# Substitutions in a nanobody directed at a bacterial acylphosphatase

The nanobody covers a mostly helical surface of its target, a bacterial acylphosphatase. Two helical segments present nonpolar side chains among polar and charged ones, and an adjoining loop contributes a histidine. All structures and binding effects described here come from computation rather than measurement.

Target sequence: MIAYILTIYGKVQGVFYRDFVQENAKKLHITGWVKNETDGSVSAFVQGERGNLLALIDILETGPSHADVTRIEKTALLPEESLKEFTIK

Starting nanobody: QVQLVETGGGLVQPGGSLKLSCAASGSILHIVLMGWYRQAPGKQRELVATMTKDGDTSSEDSVKGRFTISRDNAKNTVYLQMNSLKPEDTAVYYCNAIRIRGKYYDYWGQGTQVTVSS

The two are predicted to dock like this:
Amino acid sequence: MIAYILTIYGKVQGVFYRDFVQENAKKLHITGWVKNETDGSVSAFVQGERGNLLALIDILETGPSHADVTRIEKTALLPEESLKEFTIK
Amino acid sequence: QVQLVETGGGLVQPGGSLKLSCAASGSILHIVLMGWYRQAPGKQRELVATMTKDGDTSSEDSVKGRFTISRDNAKNTVYLQMNSLKPEDTAVYYCNAIRIRGKYYDYWGQGTQVTVSS
Repeated sequence: MIAYILTIYGKVQGVFYRDFVQENAKKLHITGWVKNETDGSVSAFVQGERGNLLALIDILETGPSHADVTRIEKTALLPEESLKEFTIK
Repeated sequence: QVQLVETGGGLVQPGGSLKLSCAASGSILHIVLMGWYRQAPGKQRELVATMTKDGDTSSEDSVKGRFTISRDNAKNTVYLQMNSLKPEDTAVYYCNAIRIRGKYYDYWGQGTQVTVSS
């Protein structure tokens, strides 16, 4: 199990991006959270198996139909074992 | 476009086994995730198992140790081997594929009925 903080830039707020993240995270048994930031970005904490996390990031780079993702920054950190769900903040 | 065809459903006794198949056809080159879902009468559709294009798998705790997702790349087919079947596994089983080609595309099959009853 590994974890990342993701910072997602582009046209990513007001386009159901957080719902998109939650839906796909659940398909891959990834736990954590996603939230809108005041600077217009979306941030997410994602943790799970490495191959599933890489697949999630690939999916998130595309985003839902009205989103326009320009960049995803990722920073590795330790997993939080107490997180059992993927929530929208 | 992608077409998904499920086969292998049927009636089995408790403790029995079935193997479901989902054959993908059409614009399949950019499928990044395939999976199995199920929906019992009066319940919401629930995730069962997924496999990424690189072969990484994930499954729900309720089926771990009993169900195994696998694939045959030459046939563009994923399978769900279901062992030790229980009455609570009775549902319509659906195949799902996620295709990424500039956009996110979500495809579903028509479903195959699995009934576990004596």

Numbering is sequential along each chain, not by an antibody scheme. Each mutant is built on and compared with the running best, initially the starting nanobody, and its substitutions carry forward only where stated.

## D56A + S58D

In the binder's CDR2, D56 rests against target G51, while S58 contacts and hydrogen-bonds to target H29. The pair is predicted to be strongly damaging. No reliable binding pose emerges, so any explanation is an inference: moving the carboxylate from position 56 to 58 may put a charge where a small neutral group fits better.

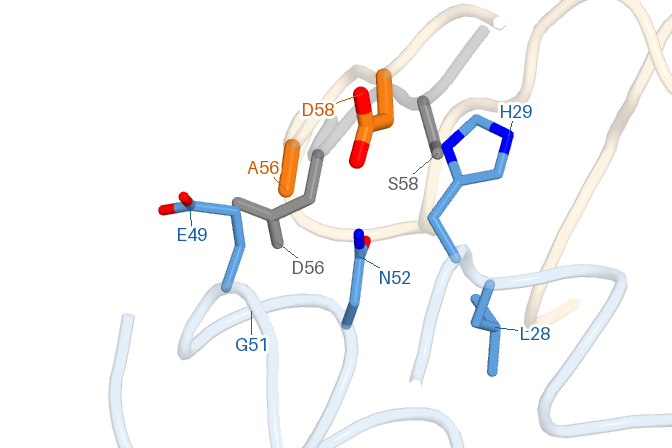
D56A + S58D near target H29, G51 and N52, with old side chains gray, new ones orange and target residues blue. Throughout, dashed lines are the polar contacts of just the one model drawn; the text counts only contacts that most of the models share.

## D56T + I98V

Binder D56 lies against target G51, and I98 in CDR3 grazes target K27. Predicted binding is essentially unchanged, and the running best stays. T56 keeps the contact with target G51, V98 and I100 reach target I59, and T52 meets target N52. S58 switches its hydrogen bond from target H29 to N52. These rearrangements appear to offer no net gain.

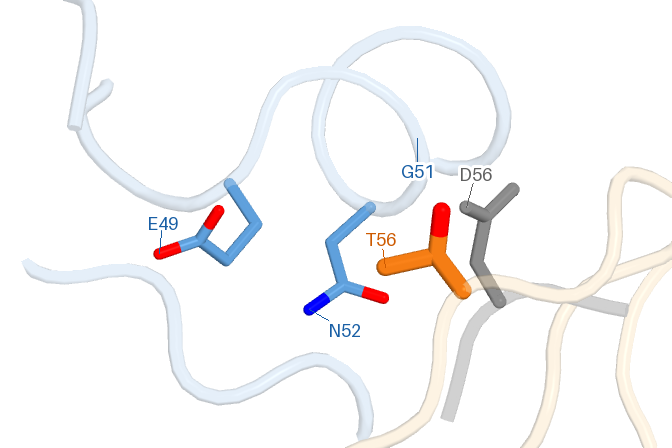
D56T beside target E49, G51 and N52.

## L33M + Y104F

L33 in CDR1 contacts target K27 and L28. Y104 in CDR3 lies against target F20, N24 and I59 and hydrogen-bonds to N24 and K27. The substitutions are predicted to impair binding severely, leaving no dependable model of the complex. Phenylalanine keeps the ring but lacks the hydroxyl, so lost hydrogen bonding is a plausible cause, although the more flexible methionine could contribute.

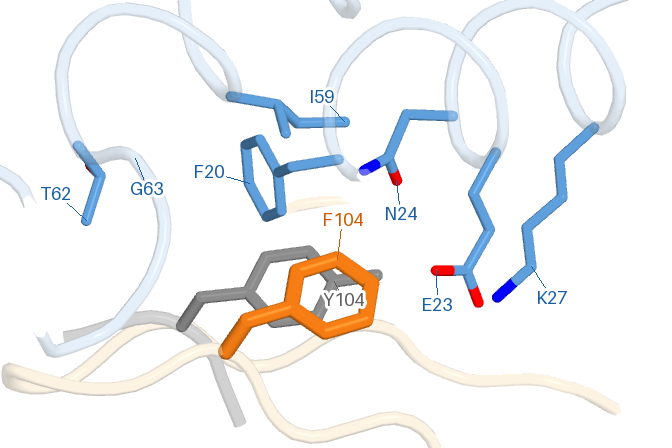
Y104F amid target F20, N24, K27 and I59.

## D56N + Y104V

Binder D56 touches target G51, and Y104 spans target F20, N24, K27 and I59. Predicted binding is sharply reduced, and the nanobody cannot be placed with confidence. Valine probably cannot reach the tyrosine's partners, but the effect of neutralizing position 56 is not separable.

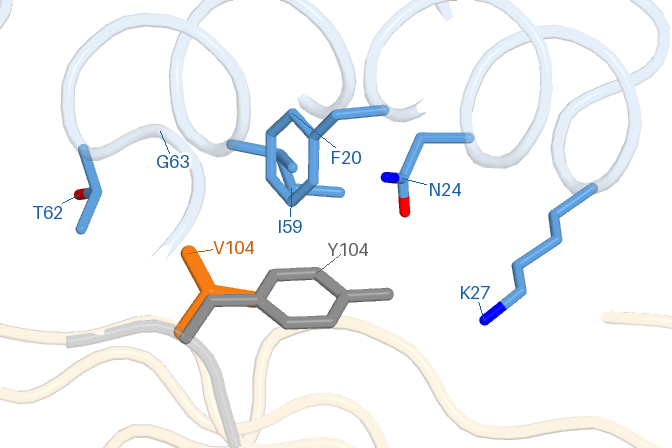
Y104V facing target F20, N24, K27 and I59.

## L33Y + Y104H

Both original residues engage target K27, L33 through packing and Y104 through a hydrogen bond. This mutant is predicted to be highly damaging, and its contacts are unresolved. Histidine can hydrogen-bond but is shorter and more polar than tyrosine, while a ring at position 33 may crowd target K27 and L28.

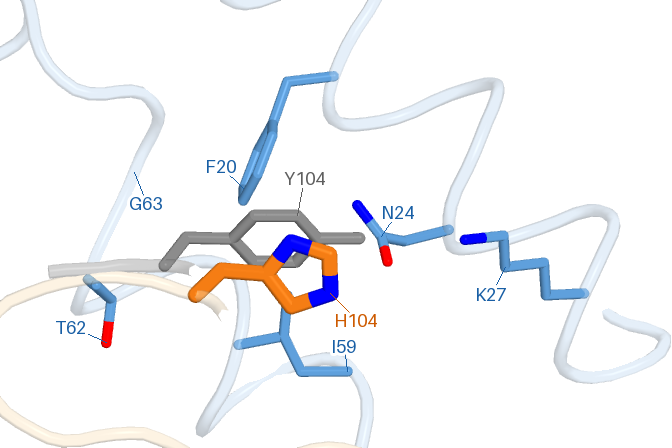
Y104H with target F20, N24, K27 and I59.

## L33W + N96V + Y104F

Binder L33 sits against target K27 and L28, N96 in CDR3 brushes target K27, and Y104 hydrogen-bonds to target N24 and K27. Together the substitutions are predicted to impair binding greatly. No convincing pose is found. Adding bulk while removing polar groups may leave the target lysine poorly accommodated.

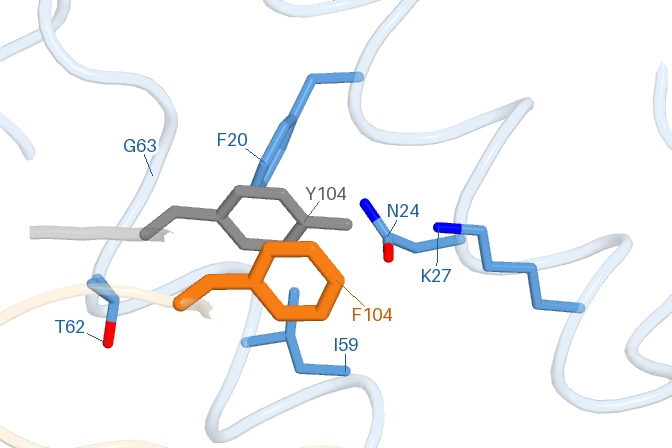
Y104F near target F20, N24, K27 and T62.

## S58E + S59F

Both CDR2 serines hydrogen-bond to target H29, S59 through its backbone. Predicted binding is much reduced, with no trustworthy geometry. A backbone bond needs no particular side chain, yet phenylalanine could displace it. Glutamate, like aspartate earlier, may also be too large or too charged for position 58.

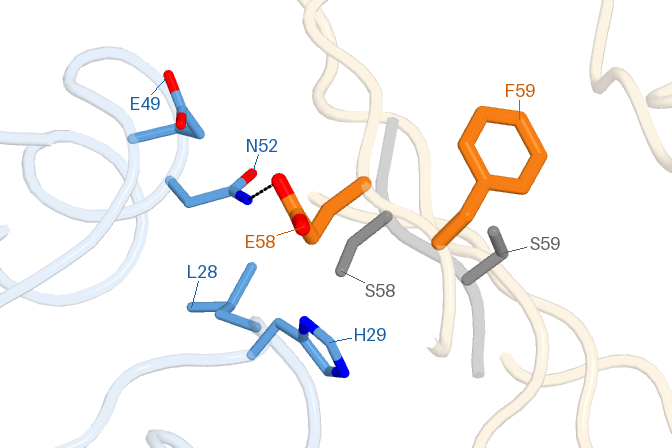
S58E + S59F beside target L28, H29, E49 and N52.

## D56T + K103G

Binder D56 contacts target G51, whereas K103 in CDR3 only skims target T62. The combination is predicted to be advantageous and becomes the running best. Both positions keep their contacts. Elsewhere, S58 hydrogen-bonds to target N52, I98 settles against target K27 and I100 reaches target D58, while S58 and S59 lose their hydrogen bonds to target H29.

Because D56T brought no gain alongside I98V, glycine may be helping CDR3 to settle, although neither substitution is tested alone.

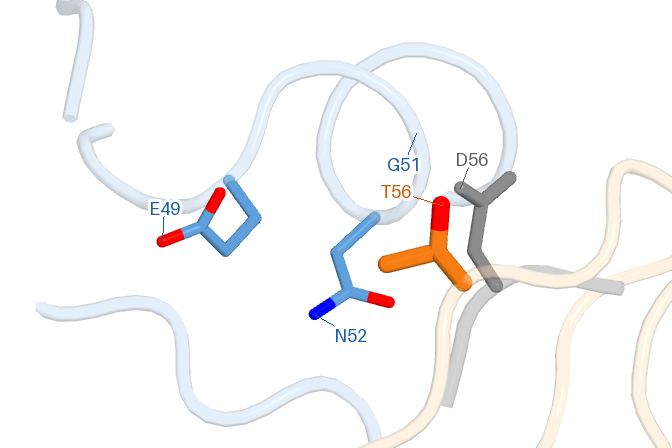
D56T next to target E49, G51 and N52.

## L33Q + S58M + I98D

In the running best, L33 touches target L28, S58 contacts target H29 and hydrogen-bonds to N52, and I98 lies along target K27. The mutant is predicted to be severely damaging, and its placement is uncertain. Polar replacements for leucine and isoleucine probably weaken nonpolar packing, and methionine lacks the serine hydroxyl.

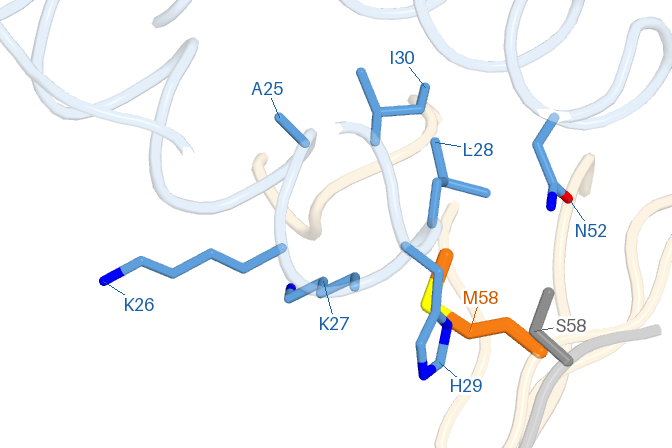
S58M overlaid on the earlier design's pose, near target L28, H29 and N52.

## R99S + I100L

In CDR3, R99 has no persistent target contact, while I100 lies across target D58, I59 and T62. These substitutions are predicted to improve binding, and both carry forward. L100 has the same partners, S99 remains without one, and I98 eases away from target K27. The contacts do not explain the gain; leucine may fit the helix better, or serine may alter the loop's preferred shape.

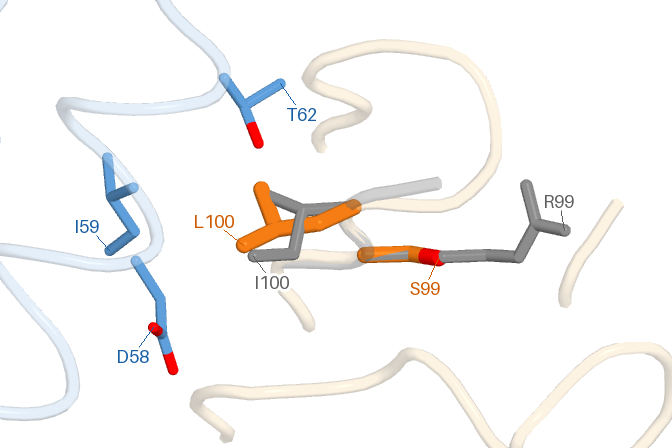
R99S + I100L with target D58, I59 and T62.

## T50I + I98V

T50 in CDR2 hydrogen-bonds to the backbone of target K27, a residue that binder I98 touches only lightly. Predicted binding is reduced. I50 now contacts target L28 but cannot make the hydrogen bond, and V98 remains marginal. Since I98V was tolerated in an earlier pair, the missing threonine hydroxyl is the likelier cause.

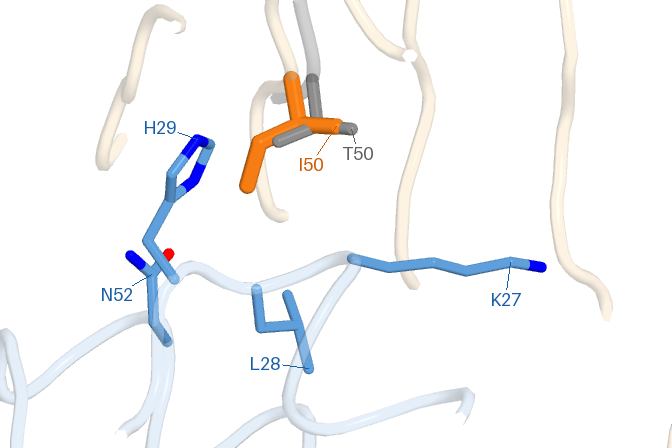
T50I near target K27, L28, H29 and N52.

## I98L + L100Y + Y104L

Binder I98 grazes target K27, L100 covers target D58, I59 and T62, and Y104 occupies the patch around target N24. The set is predicted to impair binding strongly, and no clear pose results. Leucine at 104 offers neither ring nor hydroxyl, and tyrosine at 100 may be too bulky against the helix.

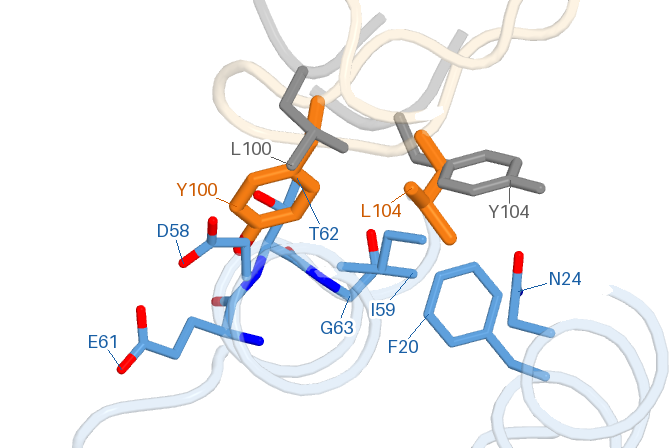
L100Y + Y104L superimposed on the earlier design's pose, with target F20, N24, D58, I59 and T62.

## L33D + L100M + G103Q

Binder L33 contacts target K27 and L28, L100 rests on target D58, I59 and T62, and G103 brushes target T62. Predicted binding is greatly reduced, and the interface cannot be modelled reliably. Despite the nearby lysine, aspartate may be costly to bury where leucine packed. The other substitutions could also disturb CDR3.

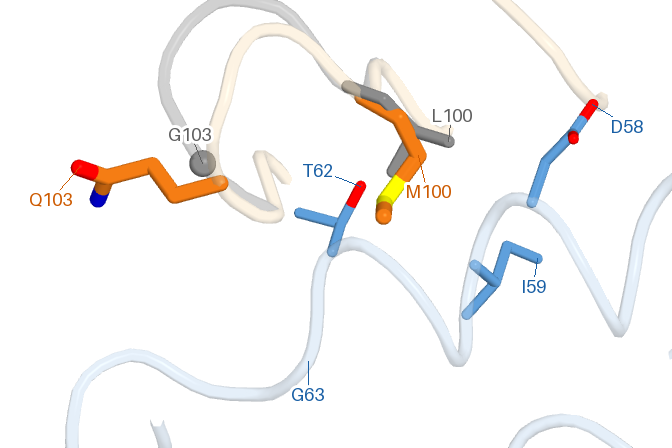
L100M + G103Q placed on the earlier design's pose, beside target D58, I59, T62 and G63.

## S58L + L100Y + Y104E

Binder S58 hydrogen-bonds to target N52, L100 meets target D58, I59 and T62, and Y104 engages target F20, N24, K27 and I59. This combination is predicted to be very damaging, with no credible pose. Glutamate could in principle pair with target K27 but probably cannot replace the ring's packing. Larger side chains at 58 and 100 may add crowding.

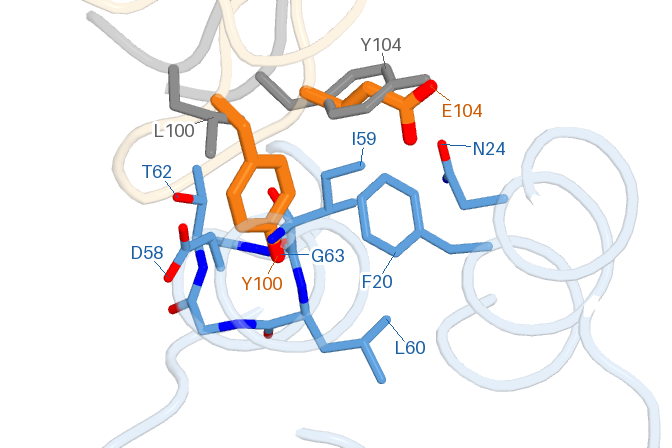
L100Y + Y104E mapped onto the earlier design's pose, with target F20, N24, D58, I59 and T62.

## D54G + I98V + D106E

D54 in CDR2 and I98 make only glancing contact with target G51 and K27, respectively. D106 in CDR3 forms a salt bridge with target K27, close to the like-charged target E23. Predicted binding is improved, and all three substitutions join the running best.

G54 has no lasting contact, V98 stays peripheral, and E106 keeps both the salt bridge and the acidic neighbour. The contacts thus leave the gain unexplained. Glutamate's longer reach may suit the lysine, or glycine may relax CDR2.

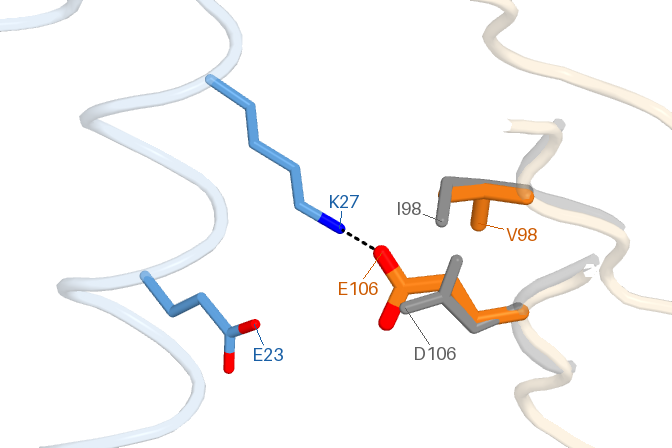
I98V + D106E near target E23 and K27.

## G102R + G103R + E106D

Binder G102 has no regular partner, G103 skims target T62, and E106 pairs with target K27. The substitutions are predicted to impair binding. Neither arginine gains a contact, D106 retains the salt bridge, and the S59 backbone hydrogen bond to target H29, present again in the running best, is lost. Reduced loop flexibility or the shorter acidic side chain could be responsible.

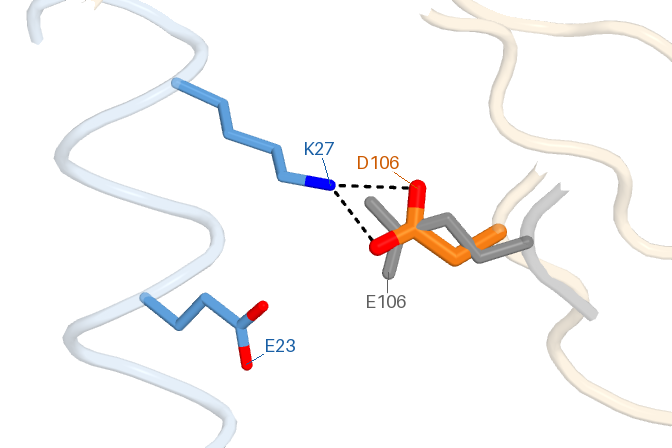
E106D beside target E23 and K27.

## D54G + D56T + I98V + R99S + I100L + K103G + D106E

The best design overall carries these seven substitutions. Its predicted binding is greatly improved over the start, and its interface is modelled with confidence.

Final nanobody: QVQLVETGGGLVQPGGSLKLSCAASGSILHIVLMGWYRQAPGKQRELVATMTKGGTTSSEDSVKGRFTISRDNAKNTVYLQMNSLKPEDTAVYYCNAVSLRGGYYEYWGQGTQVTVSS

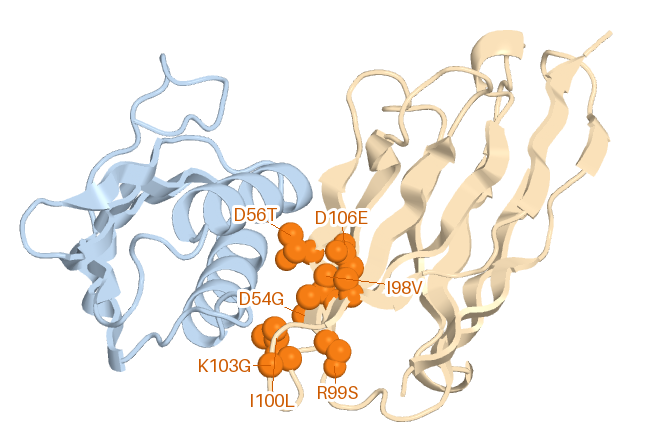
The final complex, with the target pale blue, the binder pale orange and side chains that differ from the start as orange spheres.

The predictions favor a binder that surrounds target K27 with leucine at 33 for packing, threonine at 50 for a hydrogen bond to its backbone, tyrosine at 104, and an acid at 106, possibly best as glutamate. Y104 also joins ring packing on target F20 and I59 with hydrogen bonding to target N24. On the other helix, aliphatic V32 and L100 cover target I59, while compact threonines at 52 and 56 meet target A55 and G51. Binder S58 links target H29 and N52, and the S59 backbone and framework E60 hydrogen-bond to that histidine.

Small residues at peripheral binder positions 54, 99 and 103 accompany the predicted gains. The predictions disfavor every mutant that replaces L33 or Y104, enlarges S58 or removes the T50 hydroxyl, as well as the one with arginines at 102 and 103. Because all substitutions come in combinations, these position-level preferences remain inferences.